The target was a PPE family protein from Mycobacterium tuberculosis.

Target sequence: MHPMIPAEYISNIIYEGPGADSLFFAAEQLRLMYNSANMTAKSLTDRLGELQENWKGSSSDLMADAAGRYLDWLTKHSRQILETAYVIDFLAYVLSFITNLRYRRTTR

Starting nanobody (VHH), numbered sequentially along the chain: QVQLQESGGGLVQAGGSLRLSCAASGNSFFLRGMGWYRQAPGKERELVASINRRGSTNYADSVKGRFTISRDNAKNTVYLQMNSLKPEDTAVYYCAASFSGSASSGYLDEDSVAYWGQGTQVTVSS

Structure prediction before any mutation:
């Protein structure tokens, strides 16, 4: 039994679907999230340092250790977001290349 | 705001040793991963050694066994002991401070660096 999807329909999905432009946009949004998370981590670290200028002792040390674990978590996951953006950019590039090859063949 | 002041660079013969120091101003030193980067002329800046807030370390393969990073939280200072120096180690060495202790494996990603020192020249003559 042959597929019922005609080649014209498959070409239209590749050419007119959400396509590479949607993927490039998604990757850019992920990069913005990465940058925002890093700025938050920088700000929090600086403000914790300011807080501890006048707050010493075991409760300050416990707070700093807990904040450090949160900052480590935040920066690890922010790095993973950036890595995902790179993968999505690569996929968008491949799809754009496939679309360009399809277009060139049909305009002969 | 953090300021980083490097010292200890200079000229040394191959096989010699140098100890770099980086004094950090500010009060958040113990929350931060710290590291040393280097940049030789015409090359990209590379991580040499890093140490997280808990003391875990990471080294570039090219310096393992020769260089030792350490930190003194009481003095807000990070050190790089460089032994068995080679001409290939010639570069400007930069102290780097992360915006967190984010190098949980000891590795310090350049994108996590919030503050850089001005750099100190290390020159290893053959």
């Amino acid at each position: 039994m042959h597929p019922m999807i005609p080649a014209e329909y498959i070409s239209n999905i590749i050419y007119e679907g959400p396509g590479a432009d949607s993927l490039f946009f998604a990757a850019e949004q992920l990069r913005l999230m990465y940058n925002s998370a890093n700025m938050t981590a920088k700000s929090l670290t600086d403000r914790l340092g300011e807080l501890q200028e006048n707050w010493k002792g075991s409760s300050s040390d416990l707070m700093a250790d807990a904040a450090g674990r949160y900052l480590d978590w935040l920066t690890k996951h922010s790095r993973q977001i950036l890595e995902t953006a790179y993968v999505i950019d690569f996929l968008a590039y491949v799809l754009s290349f496939i679309t360009n090859l399809r277009y060139r063949r049909t305009t002969r | 705001q953090v300021q980083l002041q490097e010292s200890g660079g200079g000229l040394v013969q191959a096989g010699g040793s140098l100890r770099l120091s980086c004094a950090a101003s500010g009060n958040s030193f113990f929350l931060r991963g710290m590291g040393w980067y280097r940049q030789a002329p015409g090359k990209e800046r590379e991580l040499v050694a890093s140490i997280n807030r808990r003391g875990s370390t990471n080294y570039a393969d090219s310096v393992k066994g020769r260089f030792t990073i350490s930190r003194d939280n009481a003095k807000n200072t990070v050190y790089l002991q460089m032994n068995s120096l080679k001409p290939e180690d010639t570069a400007v060495y930069y102290c780097a401070a992360s915006f967190s202790g984010s190098a949980s494996s000891g590795y310090l990603d350049e994108d996590s660096v919030a503050y850089w020192g001005q750099g100190t020249q290390v020159t290893v003559s053959s």

None of these binders was made or assayed, and all structures and effects on binding are predictions.

The first design carried D111L+Y115H, both in CDR3 of the nanobody. The starting sequence had no reliable placement on the target, so neither original residue had assignable contacts. Binding after D111L+Y115H was predicted to be weaker. The variant could not be placed reliably either, leaving no structural explanation, and the starting sequence remained the incumbent, the best design so far.

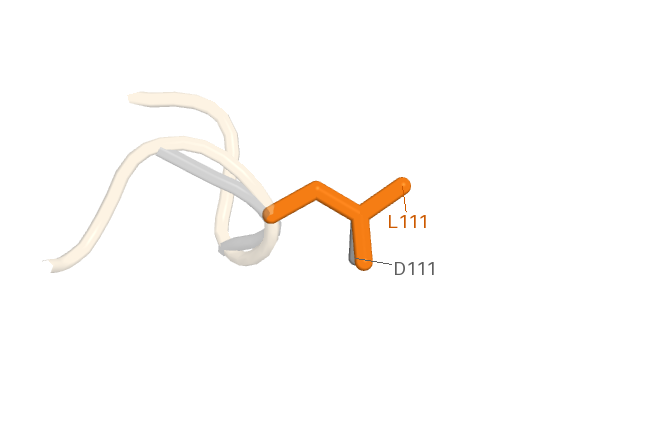
D111L, with no target residue near enough to draw; close-ups show the old side chain in gray, the new one in orange and target residues in blue. In every panel, a dashed line is a polar contact in that particular model; the text goes by what most predictions agree on, which may be fewer bonds.

The replacement A114W enlarged a CDR3 alanine whose contacts were likewise unknown. Against the incumbent, it likely lost on predicted binding. The binding mode remained uncertain, so contacts could not account for the loss, and alanine was kept.

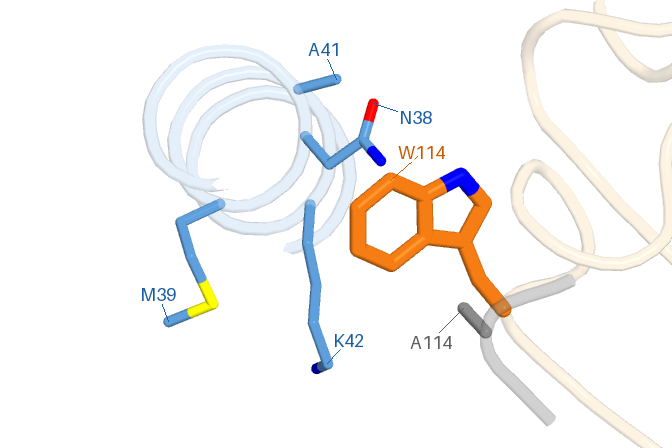
A114W with target residues N38, M39, A41 and K42.

S100N exchanged a CDR3 serine, also without defined contacts, for an amide. Swapping it in gave a stronger predicted binder, which became the incumbent. The nanobody now adopted a well-defined position, with N100 resting against target T75. The larger side chain may have helped seat the loop on that helix.

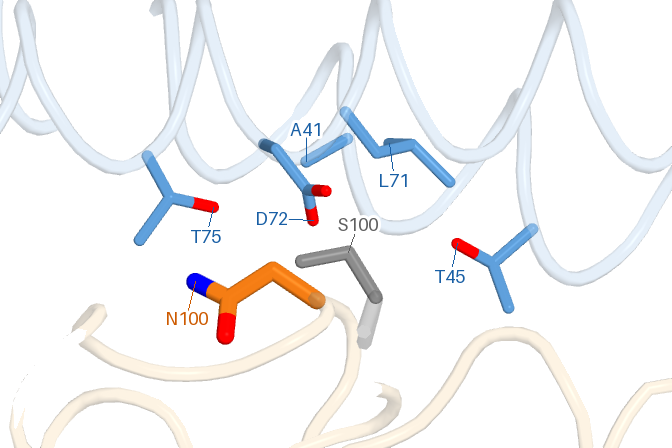
S100N with target residues L71, D72 and T75.

A114W was then applied to the new incumbent, in which A114 grazed target K42. Binding after the replacement was predicted to be much weaker. The defined binding mode was lost and the design was dropped. The loop, as it then stood, may have been unable to accommodate a bulky indole.

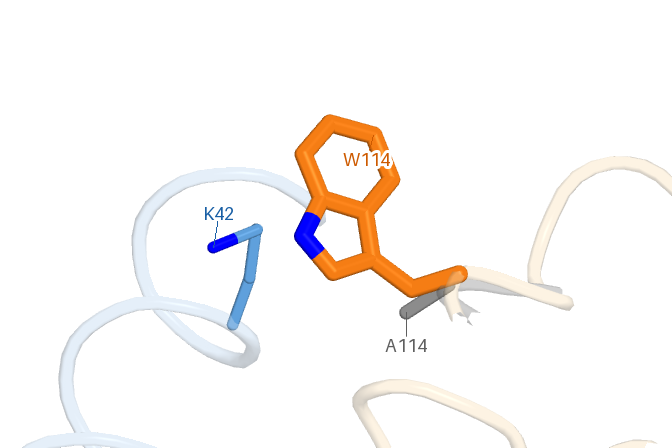
A114W with target residue K42.

R53Y+S98A altered CDR2 and CDR3. Binder R53 had formed a salt bridge with target D72 and lain against G68, hydrogen bonding to its backbone, whereas S98 had no persistent contact. Against the incumbent, the pair likely lost heavily on predicted binding. No reliable complex emerged and neither replacement was kept. Tyrosine's inability to form the salt bridge was a plausible cause, although the effect of S98A was not separated.

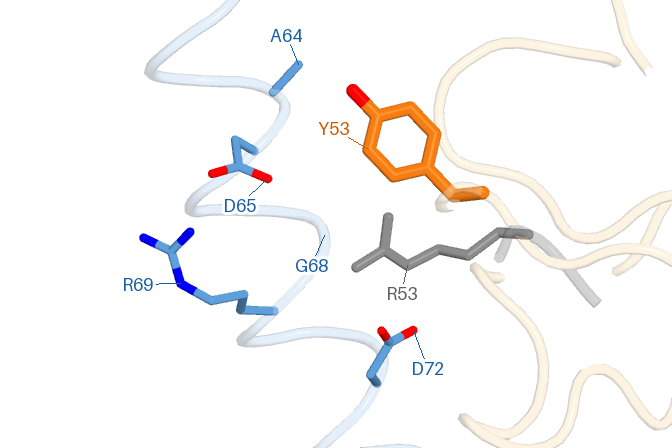
R53Y with target residues D65, G68, R69 and D72.

S28N+S102A replaced two serines in marginal contact, S28 of CDR1 with target T45 and G49, and S102 of CDR3 with target T75. Swapping in the pair left the nanobody a stronger predicted binder, and both were carried forward. N28 packed against T45 and hydrogen bonded to its backbone, while A102 still only brushed T75. The longer reach of asparagine offered an explanation, but neither replacement was assessed alone.

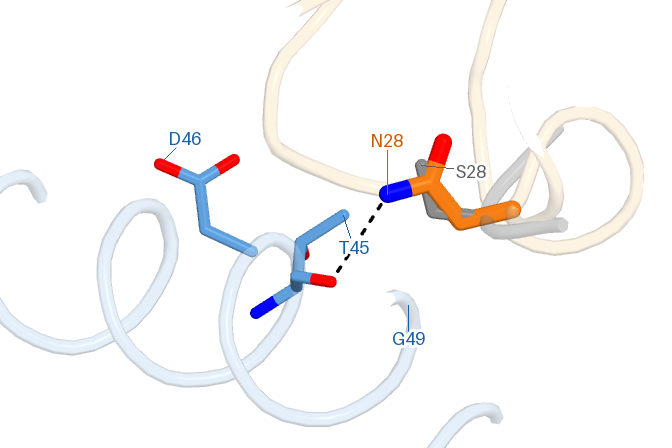
S28N with target residues T45, D46 and G49.

R54K changed a CDR2 arginine that formed a salt bridge with target D72. Binding after R54K was computed to be much weaker. The variant could not be positioned with confidence, and arginine stayed. Because lysine preserved the charge, the result suggested a need for the reach or the multiple hydrogen-bond donors of the guanidinium group.

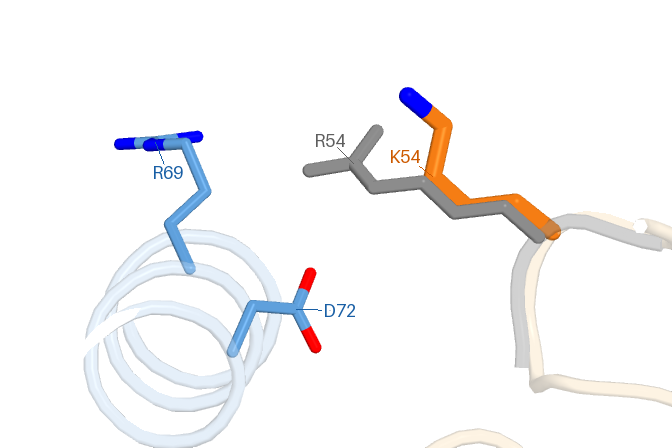
R54K with target residues R69 and D72.

A114W was next made in the background containing N28 and A102, where A114 still lightly touched target K42. Against the incumbent, it likely lost by a wide margin in predicted binding. Again no dependable placement was found, suggesting that those two replacements had not made room for tryptophan, and the design was discarded.

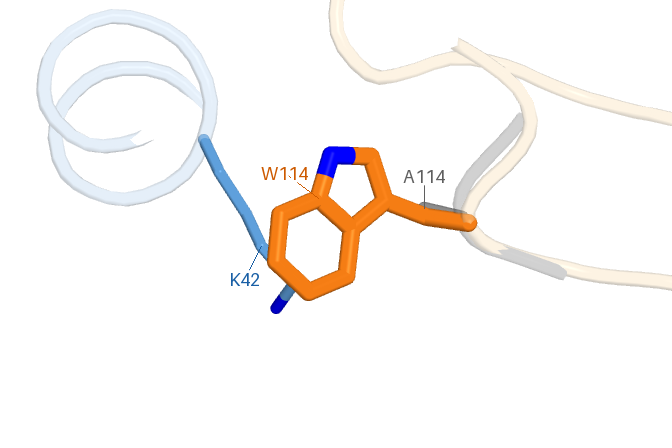
A114W beside target residue K42.

D109E+Y115I changed two CDR3 residues. Binder D109 had made a hydrogen bond to target Y34 and a salt bridge with R79, and binder Y115 had skimmed target K42 and D46. Swapping in the pair gave a weaker predicted binder, which was not retained. The nanobody docked differently, and neither new residue held a consistent contact. The longer acid may have disturbed the polar pairing, or the aromatic ring may have been missed, and this design could not distinguish the two.

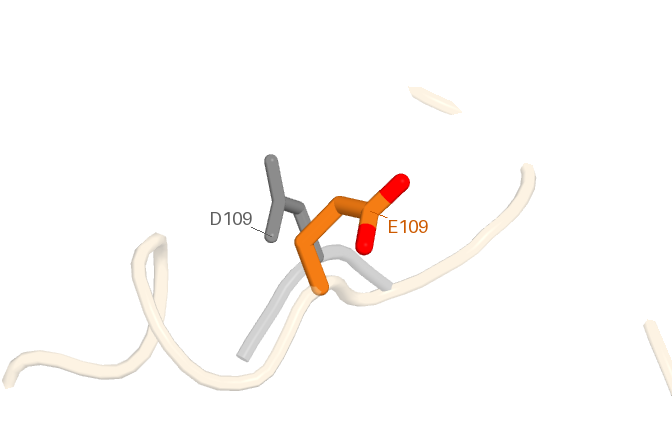
D109E, with no target residue near enough to draw.

R53K substituted the CDR2 arginine that lay against target G68 and D72, bonding to the backbone of the first and the carboxylate of the second. Binding after R53K was predicted to be much weaker. No credible complex formed, and R53 was kept. Positive charge alone appeared insufficient, perhaps because a single amine could not engage both partners as guanidinium did.

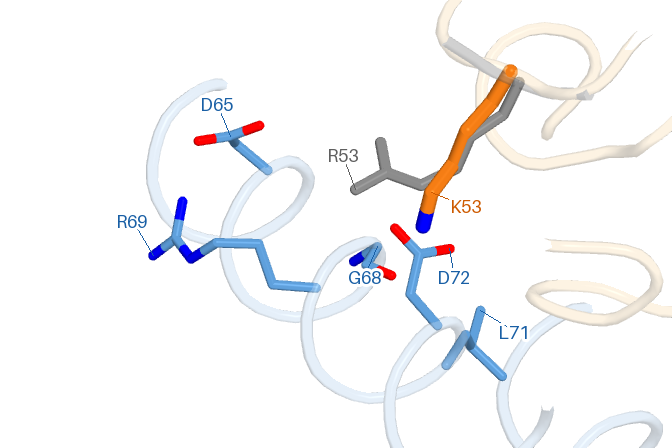
R53K with target residues G68, R69, L71 and D72.

S98G+A114W combined two CDR3 replacements. S98 had no lasting target contact, and A114 only just reached target K42. Against the incumbent, the pair likely won on predicted binding, and both were adopted. G98 made no steady contact, but W114 hydrogen bonded to target N38 and packed against A41, K42 and T45, a helical surface whose methyl and methylene groups suited an indole.

Elsewhere, binder N28 shifted its packing from target T45 to L48 and gained a hydrogen bond to Q52. Binder L31 exchanged target L48 for A67, and binder R53 stopped packing against D72 while keeping the salt bridge. Since A114W alone had fared badly on the same incumbent, its success depended on S98G. Glycine may have supplied space or backbone freedom for the tryptophan, though its effect without W114 was not examined.

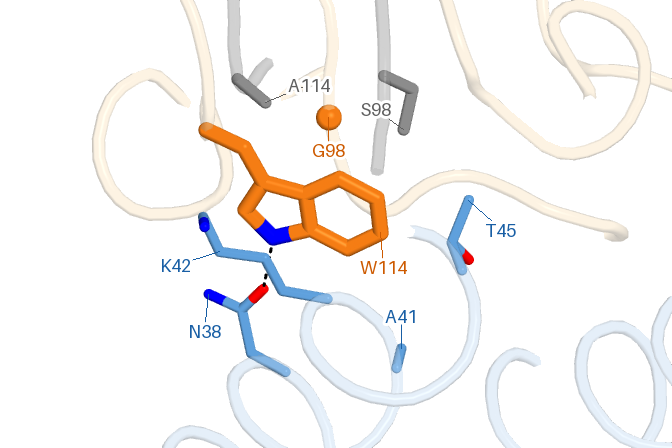
S98G+A114W with target residues N38, A41, K42 and T45.

Y115H replaced a CDR3 tyrosine that by now packed against and hydrogen bonded to both K42 and D46 of the target. Swapping in histidine left a weaker predicted binder, so tyrosine stayed. H115 kept only a glancing contact with K42, probably because the smaller ring could not reach as far as the phenolic hydroxyl.

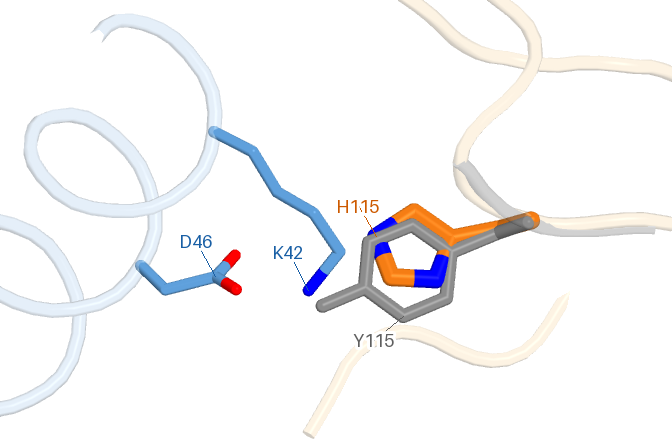
Y115H with target residues K42 and D46.

L31M+R53K altered CDR1 and CDR2. Binder L31 had nestled among target T45, A67 and L71, while R53 held its contacts with target G68 and D72. Binding after the pair was expected to be much weaker. The design had no trustworthy placement and was set aside. The earlier result with R53K alone suggested that lysine could account for this, leaving the effect of methionine unresolved.

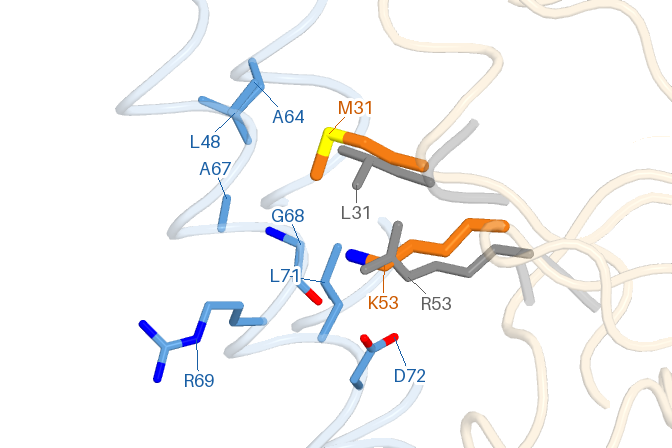
L31M+R53K with target residues L48, A67, G68, L71 and D72.

D111L put a hydrophobic side chain at a CDR3 position whose backbone hydrogen bonded to target N38. Against the incumbent, it likely tied on predicted binding and was not adopted. L111 made the same bond, and a contact through the main chain would plausibly be indifferent to this exchange.

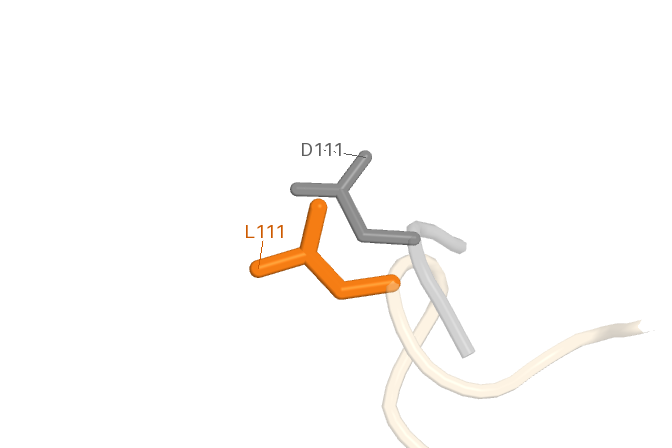
D111L, with no target residue within drawing distance.

R53K+Y115L changed both the CDR2 arginine engaging target G68 and D72 and the CDR3 tyrosine engaging target K42 and D46. Swapping in the pair produced a far weaker predicted binder, and the incumbent stood. As in every design lacking R53, the binding mode was uncertain. Leucine could not have reproduced the tyrosine's side-chain hydrogen bonds, but its share of the loss was unknown.

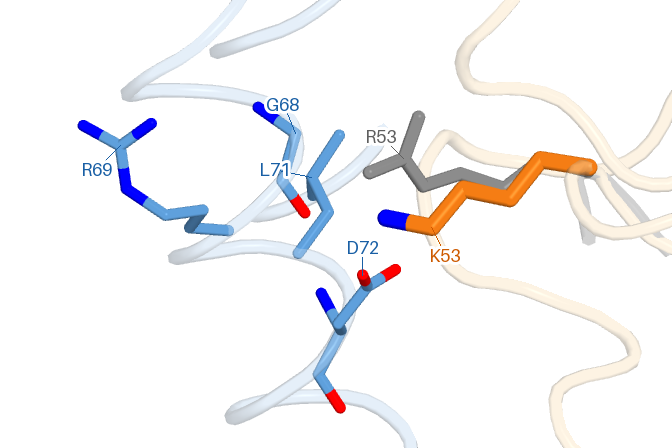
R53K shown with target residues G68, R69, L71 and D72.

A103G removed the methyl group of a CDR3 alanine in faint contact with target T75. Binding after A103G was predicted to be stronger, and the design became the incumbent. G103 itself only grazed target D72, T75 and K76, but new hydrogen bonds ran from the binder backbone at F99 and Y107 to target R79, and at A102 to target D72. Glycine probably allowed a loop conformation that presented these main-chain groups more favorably.

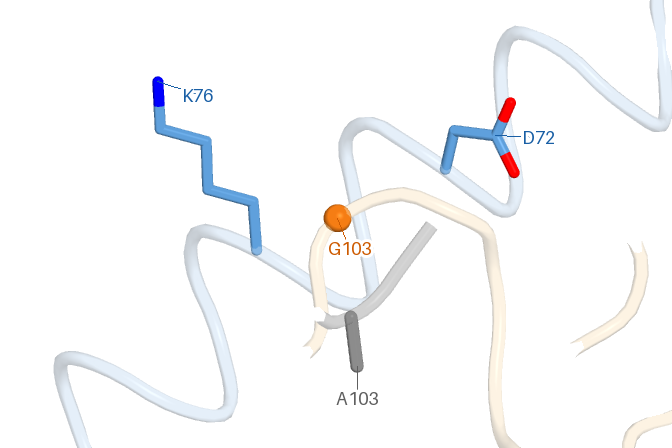
A103G with target residues D72 and K76.

The best design overall carried S28N+S98G+S100N+S102A+A103G+A114W. It was predicted to bind far better than the starting nanobody, with a confidently modelled interface.

Final sequence: QVQLQESGGGLVQAGGSLRLSCAASGNNFFLRGMGWYRQAPGKERELVASINRRGSTNYADSVKGRFTISRDNAKNTVYLQMNSLKPEDTAVYYCAAGFNGAGSSGYLDEDSVWYWGQGTQVTVSS

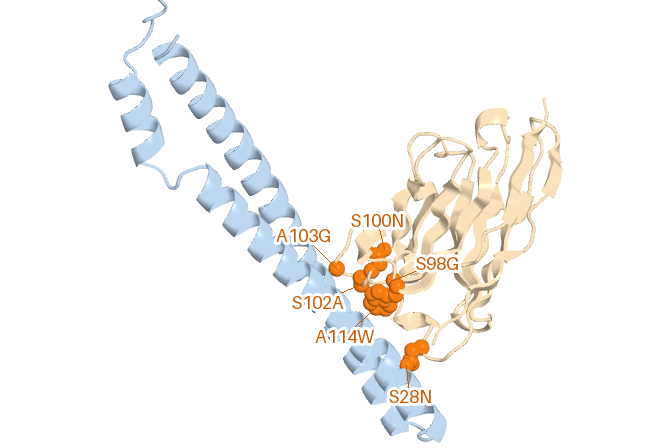
The whole final complex, with the target in pale blue, the binder in pale orange and side chains that differ from the start as orange spheres.

Taken together, the predictions favored a binder that covered the target's helices with aromatic and aliphatic side chains and paired their acidic residues with arginine. In CDR2, R53 linked the target's G68 backbone to D72. Arginine was also preferred at position 54, although it was not among the final contacts. In CDR1, R32 paired with target D46, F30 packed against A64, and L31 lay on T45, A67 and L71. The binder's N27 and N28 hydrogen bonded to the target's G49 backbone and Q52, respectively. Of these CDR1 positions, 27, 30 and 32 were never varied, so their roles rested on the modelled structure alone.

In CDR3, the unvaried F99 covered target Y34, A37, N38, A41, L74 and T75. The favored design placed tryptophan at binder position 114 and tyrosine at 115, rings able both to pack and to hydrogen bond along the target helix from N38 to D46. Glycines at 98 and 103 appeared to shape the loop, whose backbone bonded to target N38, D72, T75 and R79, while binder S112 bonded to target Y34. Asparagine was preferred to serine at 100, and position 111 accepted aspartate or leucine. The predictions argued against lysine at 53 or 54, against giving up Y115, and against introducing W114 without G98.